# Minibinder edits against a Microbacteriaceae thioredoxin

The starting design was a helical minibinder of 94 residues, modelled against a thiol-disulfide isomerase/thioredoxin from Microbacteriaceae.

Target sequence: MTNETTSSGRTGATASGAIENDTTSAESQPTVLFFSSSFCDPCATARNTLDQVSKLVSHVRYAELDVARHSDEAERAGIVSTPTIVIVAANGDEIFRAQGAPTVNQMLVALAKAV

Starting binder: SRRELVKEGIEYVLENPFNPKLYKKYAELMELIAEEIEEIIGDDEELKRLLIKFSWLKAAYDNWEGMSEEDGRELHEIAKDAARRFREWLKRNN

The predicted pose of the binder on its target:
Amino acid sequence: MTNETTSSGRTGATASGAIENDTTSAESQPTVLFFSSSFCDPCATARNTLDQVSKLVSHVRYAELDVARHSDEAERAGIVSTPTIVIVAANGDEIFRAQGAPTVNQMLVALAKAV
Amino acid sequence: SRRELVKEGIEYVLENPFNPKLYKKYAELMELIAEEIEEIIGDDEELKRLLIKFSWLKAAYDNWEGMSEEDGRELHEIAKDAARRFREWLKRNN
């Protein structure tokens, strides 16, 4: 007979307390989604823009999503060309979208809206 | 006092219309406000979000070169909204 003492010894009691206090606010950050592809000359420009932005502001999550490897995400997001940059606020709302490579100050203005 | 300079800075942002010649002044005001927030922040979640907002506003105003008029007007509205939020926080928390 297997001892299925439920992994209740893995109770999340301690983790639950910590998680509950933190999850409602501080860990939710806007996310910059950069949809790219392998044969995409302007994607290098967009990547460089995001690199510059990342050095100017903190508390932002960045994800580069190659549309061939992330076709479900790209399709759900309605991505029709690369590069496309999408900013989602912490609550999941899309607050910015640009086809092509946005400028540094376009990104900074959009991010100032997100928080 | 420092707090009074911050209150004056908040009102300056709220009272002045969009003007690209003021971007450097607004960057300075965003920094002044962020520094005050850092001093009083404790564990206040609203102040943590405002600190991030004012820090990002400063970065945007510092990097104004080539900014379109449309983006500049939007940035000004974001700055005013942030200033109003902090003014309201100050009223609630004296």

In binder helix 3, W56 lay against target P30, V57, H59, V60, L111 and V115 and hydrogen-bonded to the S58 backbone. Binder I52 and K53 also met target V115, while binder A60 and N63 rested on target L108. The following loop reached target N105 and V109, and helix 4 covered target V109, A112 and K113, with binder E74 forming a salt bridge to K113.

All structures and all gains, losses and ties described here were computed, not measured. Each candidate was built on the baseline, the best design up to that point, and compared with it.

## R85E

R85E was predicted to bind far better than the starting design. Binder R85, in helix 4, had only grazed target V115, and the glutamate made no lasting contact. Elsewhere, binder R49 gained contact with target V115 and binder L57 with target A112, while binder I52 left target H59. The charge reversal may have acted indirectly, since its own contacts did not explain the gain. This candidate became the baseline.

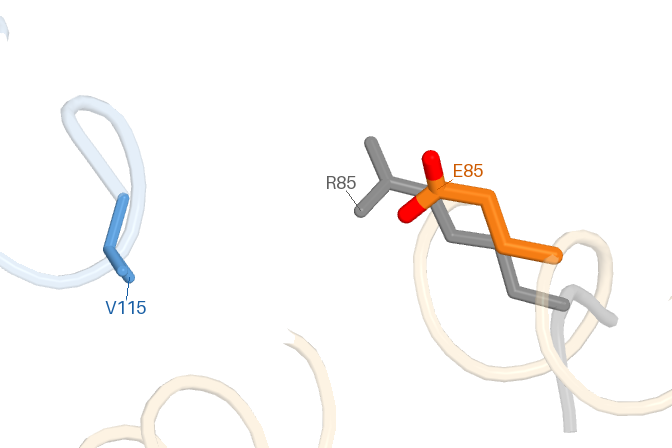
R85E near target V115, with the old side chain gray, the new one orange and target residues blue. Here and below, any dashes link polar atoms that lie close in one sampled model; the description keeps to bonds found in a majority of the models.

## A60Y and G66D

A60Y with G66D greatly weakened the predicted association. Binder A60 had rested on target L108, and loop residue G66 had brushed target N105, but the candidate could not be placed reliably. Tyrosine may have been too bulky, or the loop may have needed glycine's flexibility. Both edits were dropped.

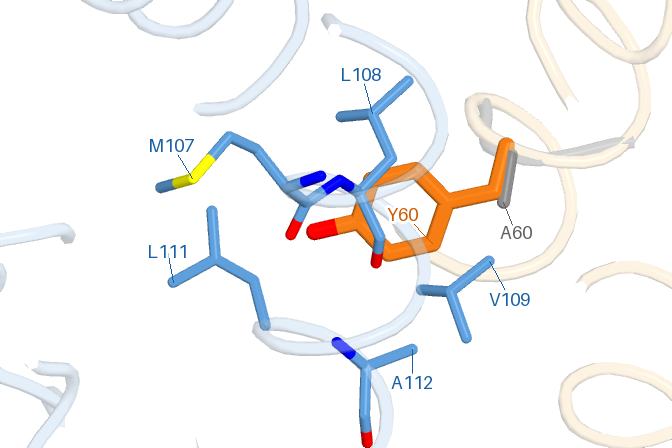
A60Y laid onto the earlier design's pose, beside target L108, V109 and A112.

## E45P and W56H

Predicted affinity after E45P and W56H stood about level with the baseline. Proline lost binder E45's faint contact with target T24 and S25. Histidine covered less of the hydrophobic patch than tryptophan, retaining target V57 and A112, but hydrogen-bonded to the backbones of target S58 and L111. Polar bonding may have offset the lost coverage. Neither edit was kept.

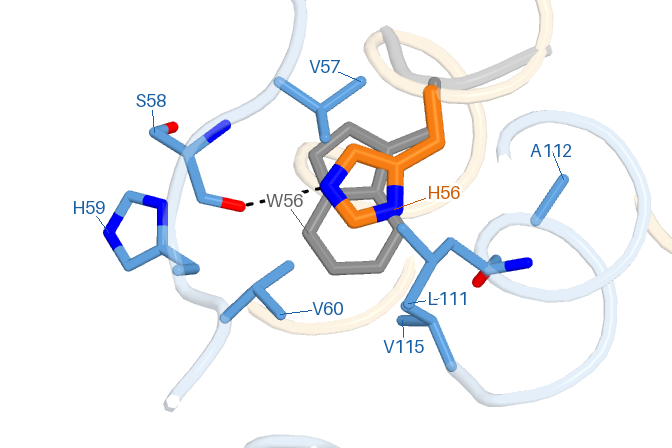
W56H among target V57, S58, L111 and A112.

## F18H

The F18H candidate was expected to bind about as tightly as the baseline. Neither side chain at this binder loop position engaged the target consistently, which probably explained the tolerance. The edit was not adopted.

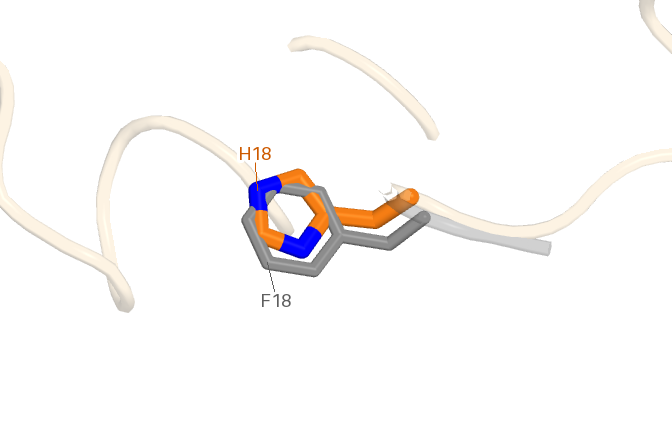
F18H with the old binder laid onto the new pose and no target residue close enough to draw.

## W56F and W64F

When W56F and W64F were introduced, predicted binding improved. Binder F56 gave up target H59 and the hydrogen bond to S58 but stayed against P30, V57, V60, L111, A112 and V115. In the binder loop, F64 lost tryptophan's glancing contact with target N105.

Binder R49 gained a hydrogen bond to the target V115 backbone, binder I52 regained target H59, and binder A59 reached target L108. A smaller nonpolar ring may have let helix 3 settle more closely, though neither edit could be credited alone. Both joined R85E in the new baseline.

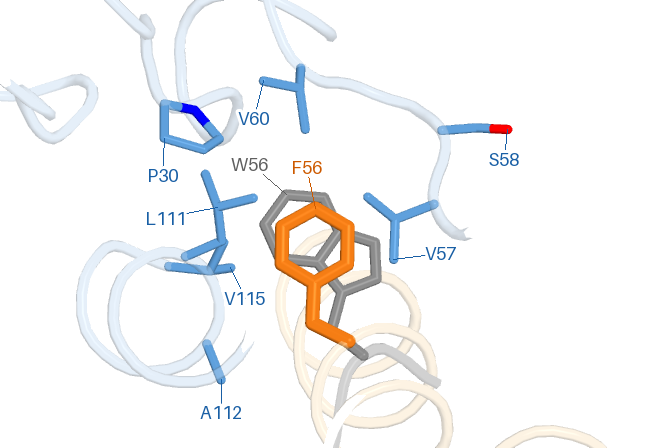
W56F among target P30, V57, V60, L111, A112 and V115.

## L75Q

L75Q was a probable wash for binding. Glutamine in binder helix 4 preserved leucine's contact with target V109 and added a hydrogen bond to target N105, while binder E74 slipped off V109. The new bond may only have repaid the cost of shedding water. L75 stayed.

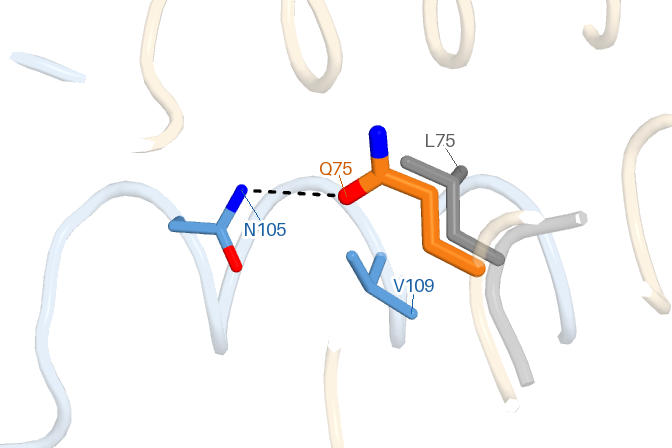
L75Q beside target N105 and V109.

## F56K

F56K was predicted to bind far worse than the baseline, and no trustworthy arrangement of the complex emerged. Binder F56 had occupied the target's hydrophobic patch around V57, V60 and L111. Lysine probably brought a charge that was costly to bury there, besides removing the ring. It was discarded.

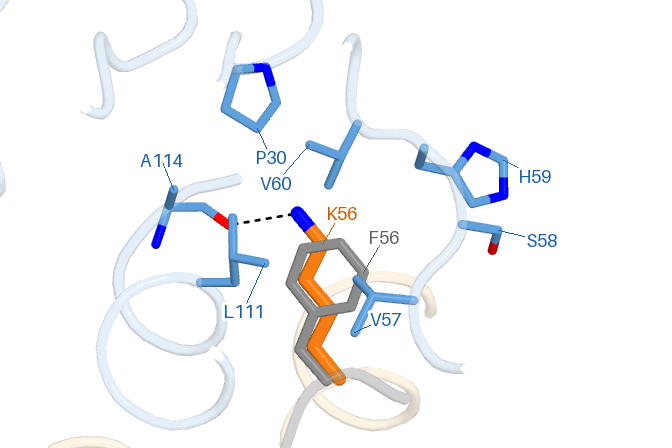
F56K near target P30, V57, V60 and L111.

## I78L

I78L left the modelled association essentially unchanged. Like isoleucine, leucine in binder helix 4 lay against target A112 and K113, although binder L75 lost target V109. Similar size and hydrophobicity apparently sufficed. The baseline retained I78.

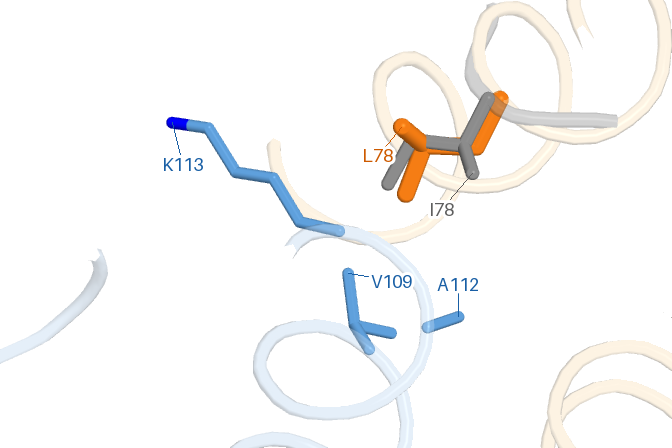
I78L beside target V109, A112 and K113.

## E74L

Computed affinity after E74L was about that of the baseline. Leucine kept the contact with target V109 but could not form the salt bridge to target K113, and binder L75 lost V109. The bridge therefore seemed dispensable, perhaps because water competed for its charges. The edit was not carried forward.

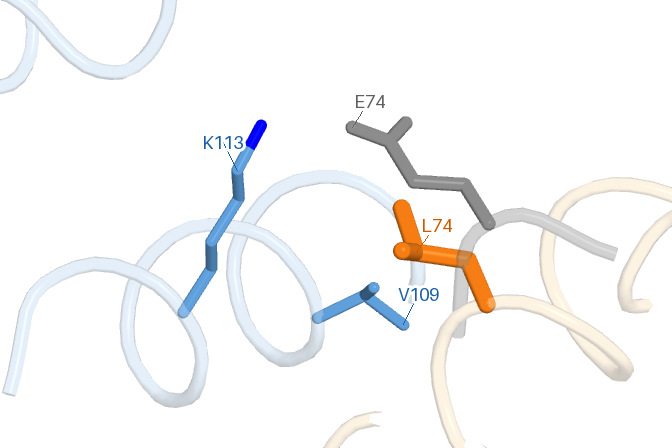
E74L beside target V109 and K113.

## R49E and A59G

The candidate with R49E and A59G was predicted to bind much more loosely, and its placement was uncertain. Binder R49 had touched target S28 and hydrogen-bonded to the backbone of target V115, which a glutamate side chain would be poorly suited to do. Glycine removed the methyl group that met target L108 and may have destabilized helix 3. Either edit could have been responsible, and both were dropped.

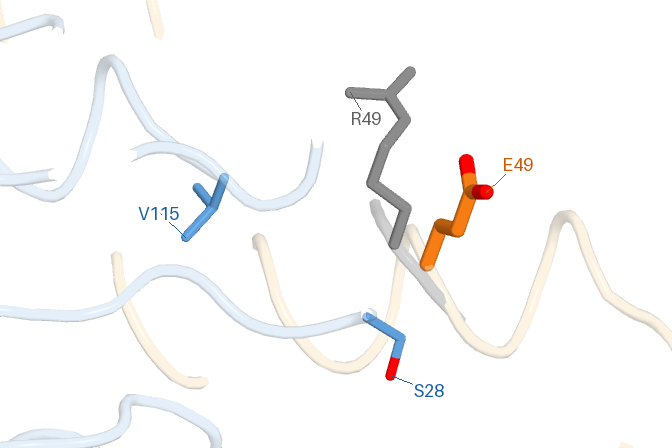
R49E near target S28 and V115.

## F56V and L57K

With F56V and L57K introduced, predicted binding declined sharply. The shorter valine no longer reached target P30 or V60, and lysine traded binder L57's nonpolar contact with target A112 for a hydrogen bond to its backbone. Binder R49 and K53 also lost their hydrogen bonds to the target backbone. An underfilled patch was a plausible cause, though the lysine may have contributed. The pair was rejected.

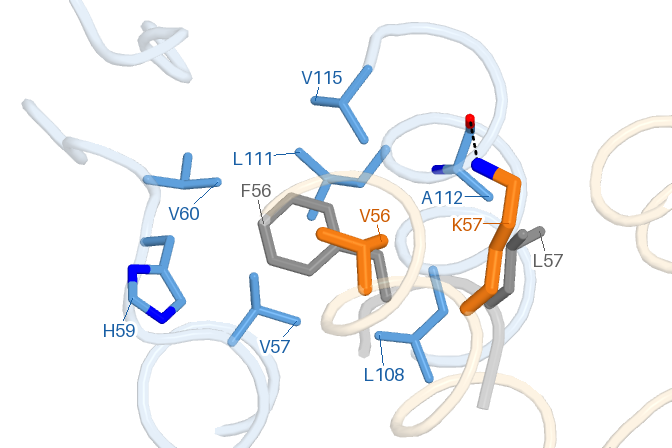
F56V and L57K near target V57, V60, L111, A112 and V115.

## G9A

G9A probably made no difference to binding. Position 9, in binder helix 1, lay off the interface with either residue. Binder M67 lost contact with target V109 at no evident cost. G9 remained.

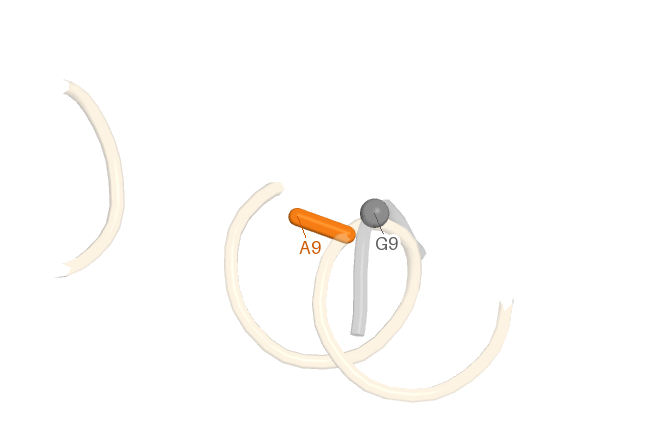
G9A, with no target residue close enough to draw.

## I78R

I78R was expected to bind far worse than the baseline. Arginine still touched target K113 but lost target A112. The salt bridge from binder E74 disappeared, as did binder K53's hydrogen bond to A112 and binder L75's contact with target V109. Since leucine had been tolerated, the likely problem was replacing a compact hydrophobe with a long, positive side chain beside a target lysine. I78 stayed.

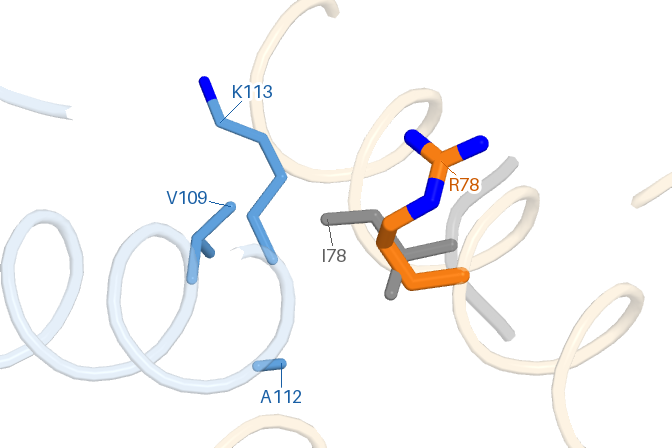
I78R beside target V109, A112 and K113.

## K48P

K48P did not appreciably alter the predicted association. Binder K48 had skimmed target T24, and proline made fuller contact with it, while binder E45 no longer sat near the like-charged target E27. Proline often disrupts helices but may have been tolerated this early in helix 3. It was not adopted.

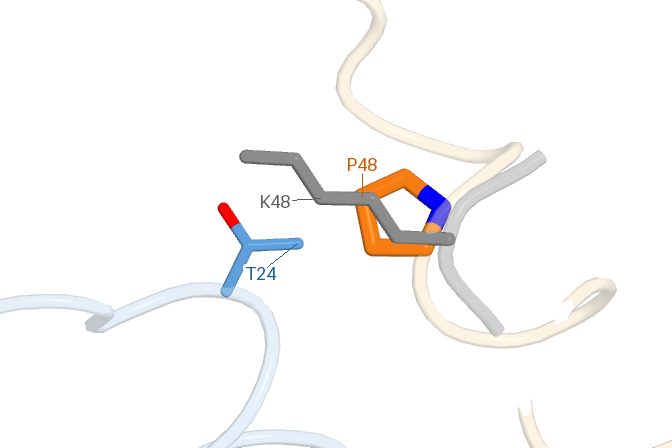
K48P beside target T24.

## R49M and I52L

Predicted affinity after R49M and I52L stood far below the baseline. Methionine kept target S28 but lost both the contact and the hydrogen bond with target V115, whereas leucine retained isoleucine's partners, target H59 and V115. Binder K53 lost its bond to target A112, and binder A59 left target L108. The contacts suggested that losing arginine mattered more, but I52L could not be cleared. Neither edit was kept.

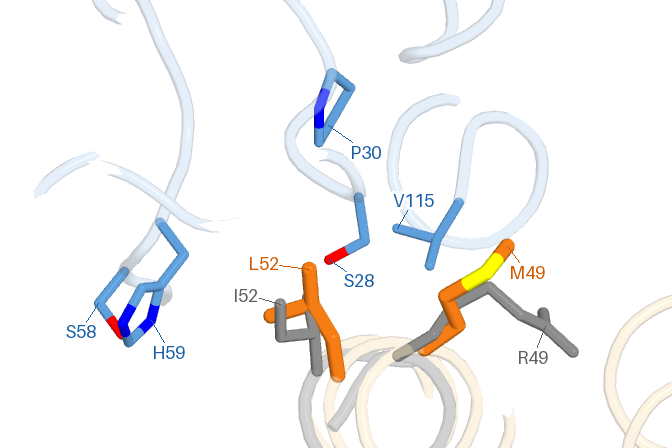
R49M and I52L near target S28, H59 and V115.

## A60Q

The A60Q candidate was expected to bind much more loosely and could not be positioned with confidence. Binder A60 had sat directly against target L108, probably leaving too little room for glutamine. This also suggested that A60Y could have caused the earlier loss without G66D. Alanine stayed.

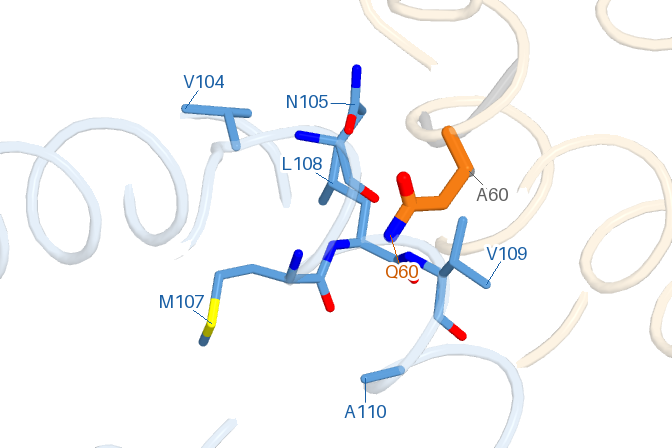
A60Q laid onto the earlier design's pose, near target N105, L108 and V109.

## L75M

When L75M was introduced, computed binding held steady. Methionine met target V109 just as binder L75 had. Together with L75Q, this suggested a site tolerant of different medium-sized side chains. The baseline was unchanged.

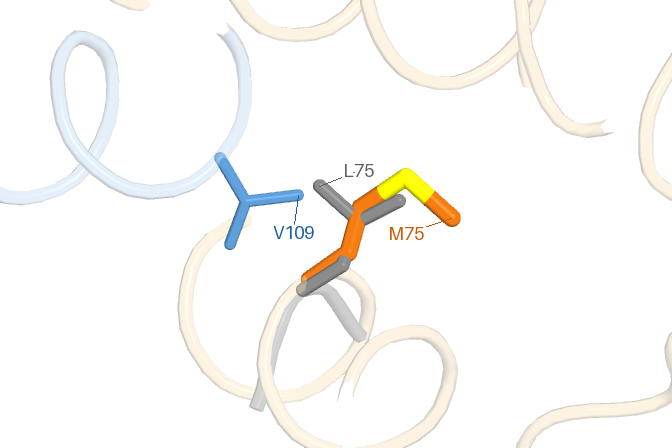
L75M beside target V109.

## F56K and E74H

F56K with E74H was a probable large impairment to binding, with no dependable model of the complex. The edits removed the binder's ring from the hydrophobic patch and the glutamate that paired with target K113. F56K alone had produced a similar outcome, so little could be learned about E74H. Both were discarded.

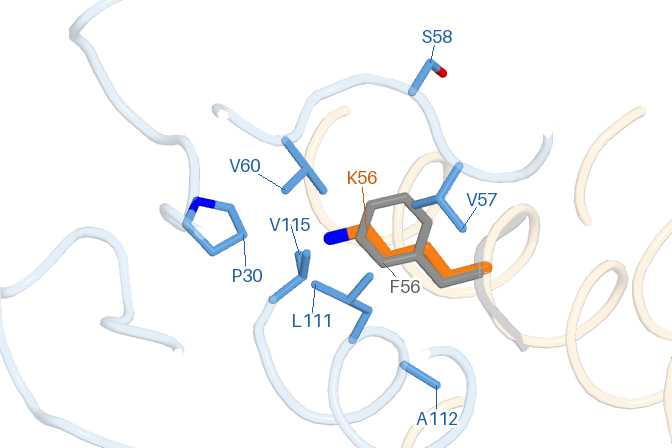
F56K among target P30, V57, V60, L111 and V115.

## A60I

A60I was predicted to bind far worse than the baseline. Isoleucine still touched target L108, but binder K53 lost its hydrogen bond to target A112 and binder F56 lost target P30. The extra bulk probably displaced helix 3. With aromatic, polar and aliphatic replacements all faring poorly, size appeared to be the constraint. A60 was retained.

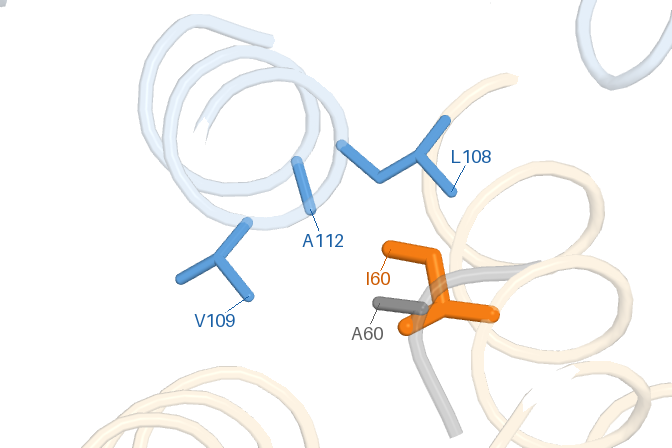
A60I beside target L108, V109 and A112.

## The resulting design

The best design carried R85E, W56F and W64F. It was predicted to bind far better than the start, with a confidently modelled interface.

Final binder: SRRELVKEGIEYVLENPFNPKLYKKYAELMELIAEEIEEIIGDDEELKRLLIKFSFLKAAYDNFEGMSEEDGRELHEIAKDAAREFREWLKRNN

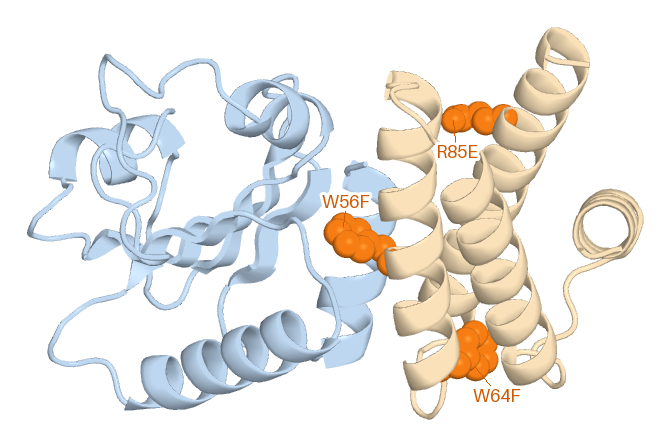
The whole final complex, with the target pale blue, the binder pale orange and side chains changed from the start as orange spheres.

## What the target wants from a binder

The predictions favored a ring at binder position 56, against the hydrophobic patch of target P30, V57, V60, L111, A112 and V115. Phenylalanine, introduced alongside W64F, fared best. They also favored a small alanine at binder position 60, facing target L108, and isoleucine or leucine at 78, against target A112 and K113.

Binder R49, bonded to the target V115 backbone, looked worth preserving, although it was only changed in pairs. Glutamate was strongly preferred over arginine at binder position 85, despite making no lasting contact. Binder positions 74 and 75 were more permissive, and the salt bridge to target K113 appeared optional.

The predictions argued against lysine at binder position 56, arginine at 78 and added bulk at 60, and less certainly against shrinking 56 to valine.